The target was a pentatricopeptide repeat-containing protein from Zostera marina.

Target sequence: MPKDNVVSWNVIISGYVSNGVYFKAIDIFWRMRDSGVQPDIISFASILSACSQFTVLEQGREIHSYISNHKLESSEVIMGALLDMYAKCGAVEEARHVFYRLQVRDIVSWTSMIMAYRVQVCNLWSSRTNAREYLHYLGVSA

Starting nanobody, numbered sequentially: DVQLVESGGGLVQPGGSLRLSCAASESSISPYAIAWYRQGPGEQRELVAVINSQGRAIYADSVKGRFTISRDNAKNMVYLLMSNLRPEDTAVYYCNRLNRSPWGQGTQVTVSS

This is the structural model for those sequences.
Amino acid sequence: MPKDNVVSWNVIISGYVSNGVYFKAIDIFWRMRDSGVQPDIISFASILSACSQFTVLEQGREIHSYISNHKLESSEVIMGALLDMYAKCGAVEEARHVFYRLQVRDIVSWTSMIMAYRVQVCNLWSSRTNAREYLHYLGVSA
Amino acid sequence: DVQLVESGGGLVQPGGSLRLSCAASESSISPYAIAWYRQGPGEQRELVAVINSQGRAIYADSVKGRFTISRDNAKNMVYLLMSNLRPEDTAVYYCNRLNRSPWGQGTQVTVSS
């Protein structure tokens, strides 16, 4: 069990993410925090990837709140990971907010925004009761 | 904070079944992934199943094929159907938002051999 340093915790978290066991990565991340070990950029990138891959939007929002409370939103690596997480979860408004806070909006970040809209459309389309919302959304896009 | 209350535990014979319930009284659980954890005597709390907001479920290897997690957002409930129970499944079971305070009191499941 990792004890004293973020590197040991990151090896375990990254290992679970690489093996597709995303829920354990998320569980271990909070255990690291509860043990008093501060997450670093690698920790956040890994956990946001896990949230993205497991589509756990609300847990991703909690990670975002933790990032904000520790004033880490100046990191382009973390902000890029947040954008990707929101985009893959279809959270267009949060993705847009992160996108416009980036210092540099490159092809990767623009691609993420397109992904966000695509995922949102797919979610609406897979629900027959939401087809009318899709048409309304296109009509009122800001 | 989302307050979750566990119920449905009890004493059961090996090979038996139980359905645990996870209820939220004041907040909707629909936007959250909900996990079931268990803590056996002298053991650390371990994650056994998780269901995301869209209904995708993942299980620990020790319970695959025997446990089924499900959700009913209209009733604001998450369930854990436990089948083919074994003595090593004896534990206090908790539902939670992936290792986040507050924790409920849990529900005791005892599988007597």

All structures and effects reported here were predicted by computation rather than measured.

The first round combined A33->H in the binder's CDR1 with N99->W in CDR3, and predicted binding was reduced. A33 had rested against target V56 and hydrogen-bonded through its backbone to target Q59, while N99 lay against target W30. The variant could not be placed reliably, so neither substitution could be singled out.

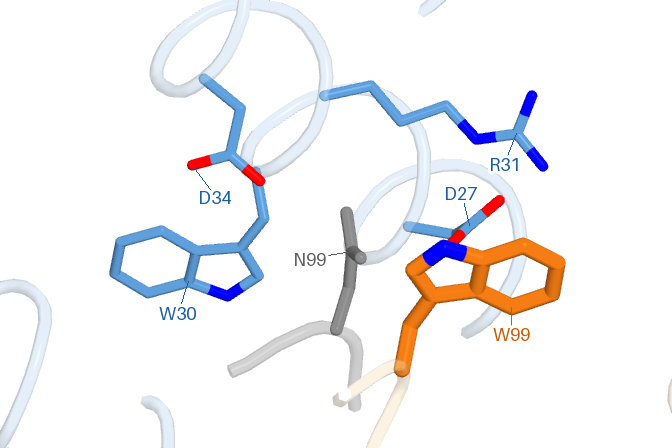
N99->W near target D27, W30, R31 and D34, with the old side chain gray, the new one orange and target residues blue. Throughout, dashed lines are the polar contacts of just the one model drawn; the description keeps to bonds found in a majority of the models.

N52->Y in CDR2 lowered predicted affinity. The asparagine had contacted target F54 and hydrogen-bonded to its backbone. No dependable binding mode emerged with tyrosine, whose ring was perhaps too large for a site suited to a short polar group.

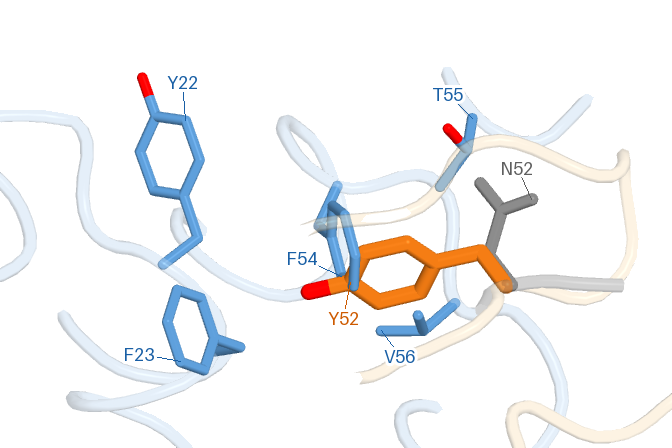
N52->Y laid onto the earlier pose, near target F54, T55 and V56.

With R56->Y in CDR2 and R100->F in CDR3, predicted binding was essentially unchanged, and neither was kept. Y56 lost the arginine's contact with target F54 and its hydrogen bond to the backbone of target Q53. F100 still touched target W30 and E62, giving up a salt bridge to E62 but also removing a positive charge near target R33. Gains and losses may have cancelled.

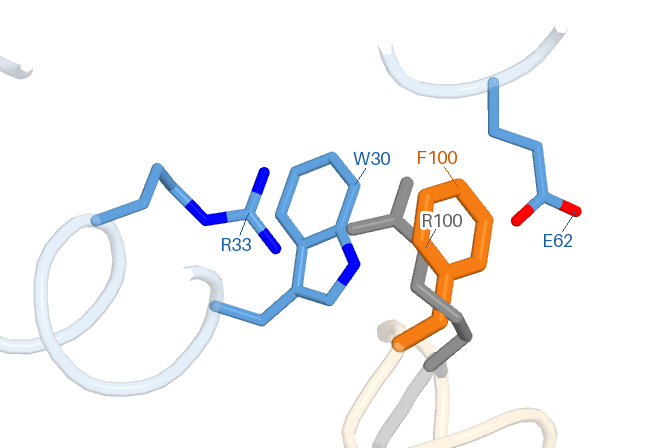
R100->F with target W30, R33 and E62.

The modelled interaction became weaker with A33->P, and the binder's placement was uncertain. Proline lacks an amide hydrogen and restricts the backbone, so it may have disturbed the alanine's backbone hydrogen bond to target Q59 or its fit against target V56.

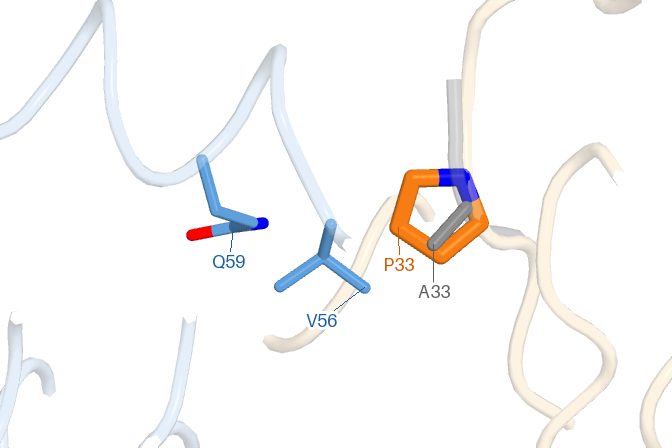
A33->P with target V56 and Q59.

Round five paired S53->M in CDR2 with L98->Y in CDR3, giving lower predicted affinity. S53 had only grazed target T55, whereas L98 sat against target I26 and Q59. Both replacements added bulk, but without a reliable model of the complex the cause remained open.

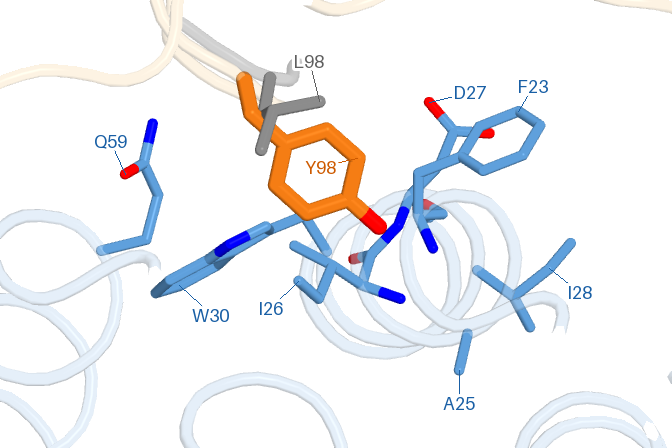
L98->Y laid onto the earlier pose, near target I26, W30 and Q59.

R97->H in CDR3 reduced predicted binding. R97 had formed a salt bridge with target E62, which the shorter, mostly neutral histidine was unlikely to reproduce. The variant had no well-defined position on the target, and the starting design remained the parent sequence.

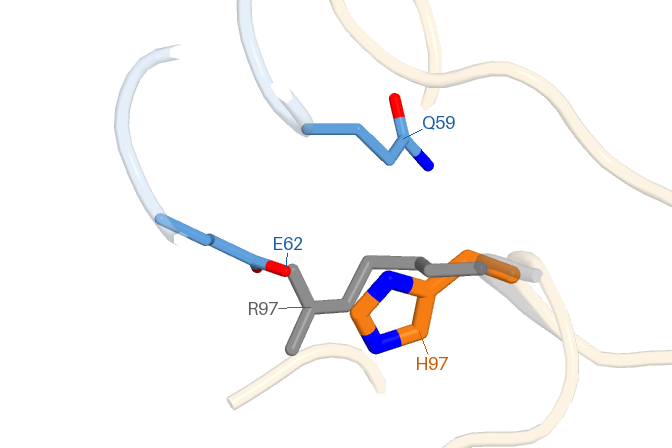
R97->H with target Q59 and E62.

Round seven introduced I29->L in CDR1 together with N99->W, and the modelled interaction became stronger. Position 29 made no consistent target contact before or after. W99 kept the contact with target W30 and extended to D27 and R31, suggesting that the broad indole covered more of this helix, although its effect was not isolated. The result also pointed to A33->H as the likelier problem in the first round. L29 and W99 entered the parent sequence.

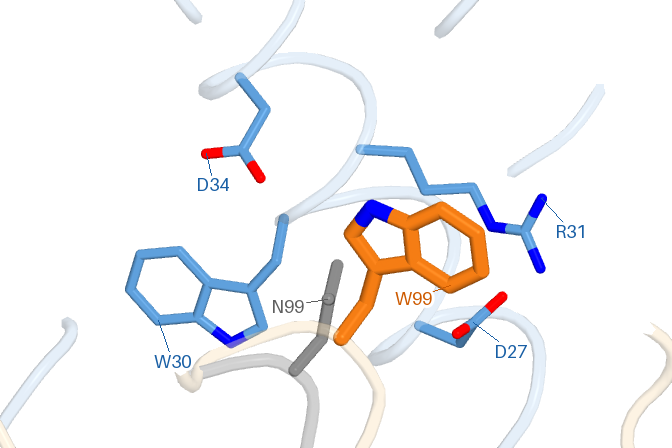
N99->W with target D27, W30, R31 and D34.

Predicted affinity was much higher after I58->G in CDR2, which was carried forward. The isoleucine had pressed against target F23 and F54, which glycine scarcely reached. Elsewhere, binder framework residue L47 gained contact with target K24, and W99 lost contact with target D27. Removing a branched side chain may have let the binder settle more favorably, but the contacts alone did not explain so large a gain.

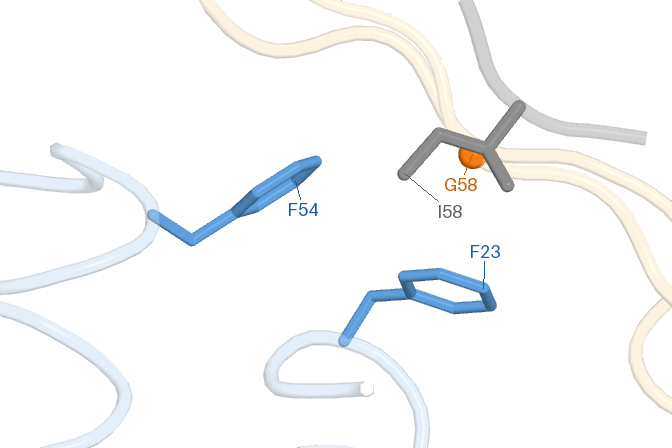
I58->G with target F23 and F54.

P31->K in CDR1 and L98->N together improved predicted binding. K31 lay against target E58, as proline had, bringing a complementary charge without a modelled salt bridge. L98 had by then touched only target I26. N98 instead hydrogen-bonded to the backbones of target E58 and Q59, to E62, and through its own backbone to Q59, an arrangement suited to a small amide.

The surrounding contacts also shifted. W99 left target W30 for F23 and I26 and hydrogen-bonded to the F23 backbone, while R97 lost its salt bridge and N52 its packing against target F54. The new polar network was a plausible source of the gain, though the substitutions were not tested separately. Both joined the parent sequence.

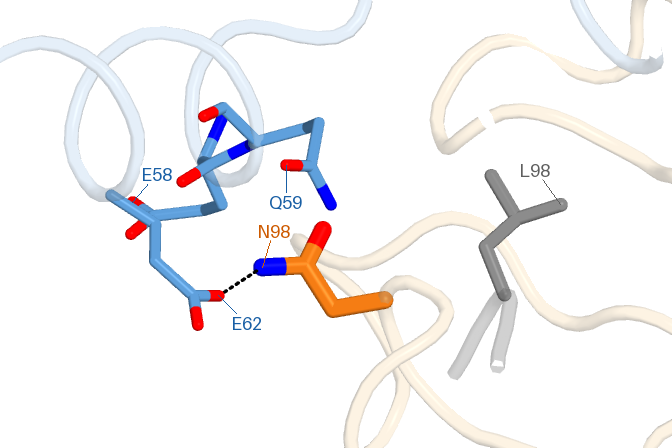
L98->N with target E58, Q59 and E62, the old binder laid onto the new pose.

Round ten combined Y32->F in CDR1 with N52->R and made the modelled interaction much weaker. Y32 had contacted target E58, and N52 had hydrogen-bonded to target T55 and the F54 backbone. No trustworthy complex was obtained. As with tyrosine earlier, a large residue at position 52 may not have fitted, but loss of the Y32 hydroxyl could also have contributed.

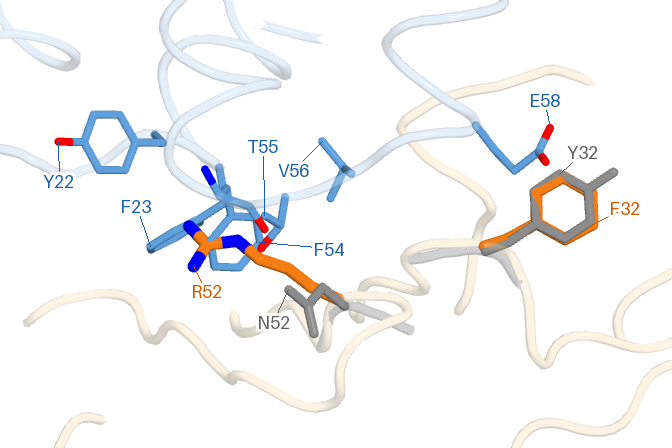
N52->R and Y32->F laid onto the earlier pose, near target F54, T55 and E58.

R100->F, this time alone, sharply reduced predicted binding. In this parent sequence, R100 formed salt bridges with target D34 and E62 despite lying near R33. Phenylalanine rested against target W30 and R33 but could not pair with the acids. Binder K31 and N98 also lost their hold on target E58, and new contacts, including binder A35 with target F23, did not appear to compensate. The contrast with round three suggested that the arginine mattered more once it reached D34 and R97 no longer paired with E62.

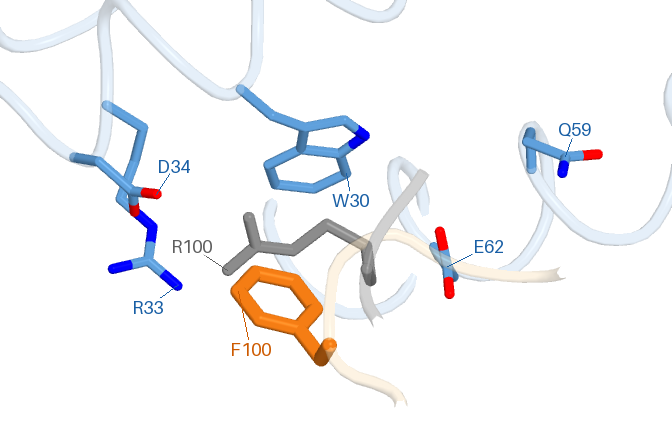
R100->F with target W30, R33, D34 and E62.

R56->Y with N98->S gave far lower predicted affinity. Y56 lost the hydrogen bond to the target Q53 backbone and only skimmed F54. S98 hardly reached target Q59 and was probably too short to sustain the asparagine's hydrogen bonds. Packing was also lost between binder K31, Y37 and L47 and target E58, D27 and K24, respectively.

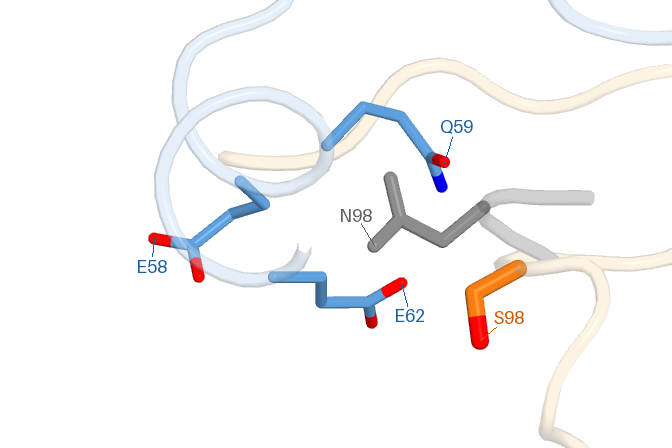
N98->S with target E58, Q59 and E62.

When the same positions received R56->F and N98->T, the modelled interaction was much weaker. F56 made only marginal contact with target F54. T98 touched target Q59 without forming hydrogen bonds, and W99 lost target F23 while regaining W30. Both rounds removed polar contacts at positions 56 and 98 together, so their shares were unresolved, although R56->Y had been tolerated alongside R100->F in the starting design.

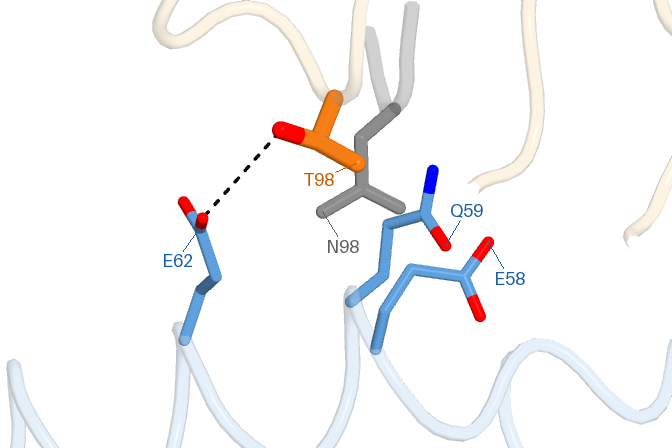
N98->T with target E58, Q59 and E62.

Y59->M in CDR2 left predicted binding about the same and was not retained. Tyrosine and methionine each merely brushed target F23, consistent with a peripheral position.

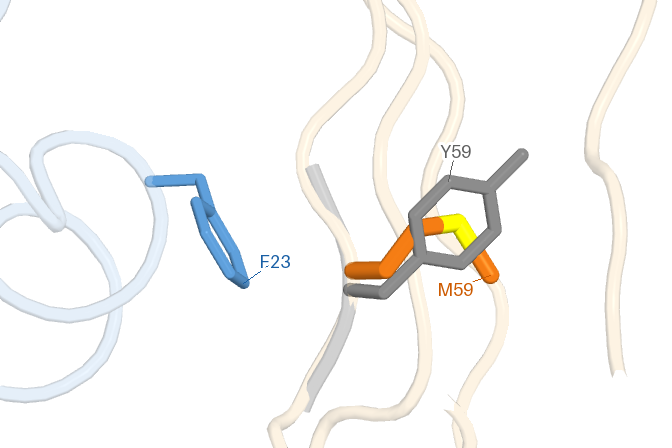
Y59->M with target F23.

N52->V combined with W99->L greatly lowered predicted affinity, and the variant could not be positioned with confidence. W99 had lain among target F23, I26, D27, F54, V56 and Q59 while hydrogen-bonding to the F23 backbone. Leucine offered less surface and no side-chain donor, and valine had no polar group to replace the bonds from N52 to target F54 and T55. Either loss could have been responsible.

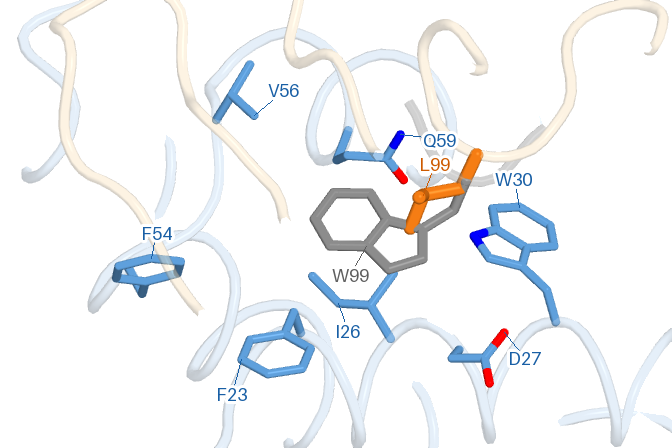
W99->L with target F23, I26, D27, F54, V56 and Q59.

The best design came from round nine and carried I29->L, P31->K, I58->G, L98->N and N99->W. Its interface was modelled with confidence, and its predicted affinity was much higher than that of the starting nanobody.

Final sequence: DVQLVESGGGLVQPGGSLRLSCAASESSLSKYAIAWYRQGPGEQRELVAVINSQGRAGYADSVKGRFTISRDNAKNMVYLLMSNLRPEDTAVYYCNRNWRSPWGQGTQVTVSS

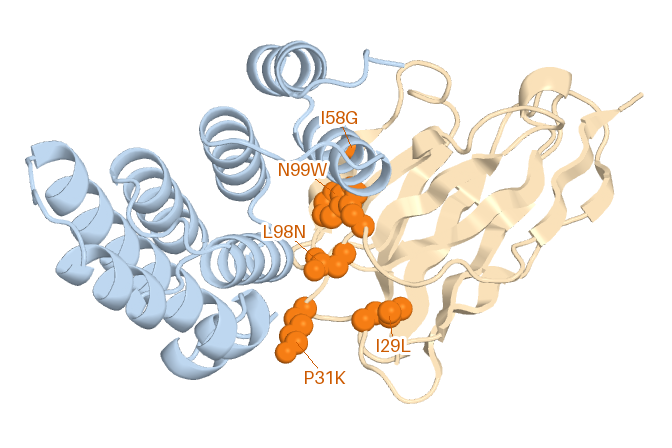
The whole final complex, with the target pale blue, the binder pale orange and side chains that differ from the start as orange spheres.

Overall, the predictions favored a binder that covered the target's hydrophobic surface around F23, I26 and F54 and supplied polar partners for the neighboring acids and backbone. In CDR3, this meant a small amide at 98 for target E58, Q59 and E62, a large aromatic hydrogen-bond donor at 99, and arginine at 100 for target D34 and E62. In CDR2, they favored a compact asparagine at 52, arginine at 56 reaching the target Q53 backbone, and glycine at 58, the only isolated substitution to improve predicted binding. Binder K31 and Y32 added contact with target E58, Y37 with D27, and L47 and V50 with F23.

The predictions disfavored proline at binder position 33, tyrosine at 52, histidine at 97 and, in the later interface, phenylalanine at 100. On the less direct evidence of paired substitutions, they also argued against histidine at 33, arginine or valine at 52, tyrosine, serine or threonine at 98, and leucine at 99, while aromatic residues at 56 showed no benefit.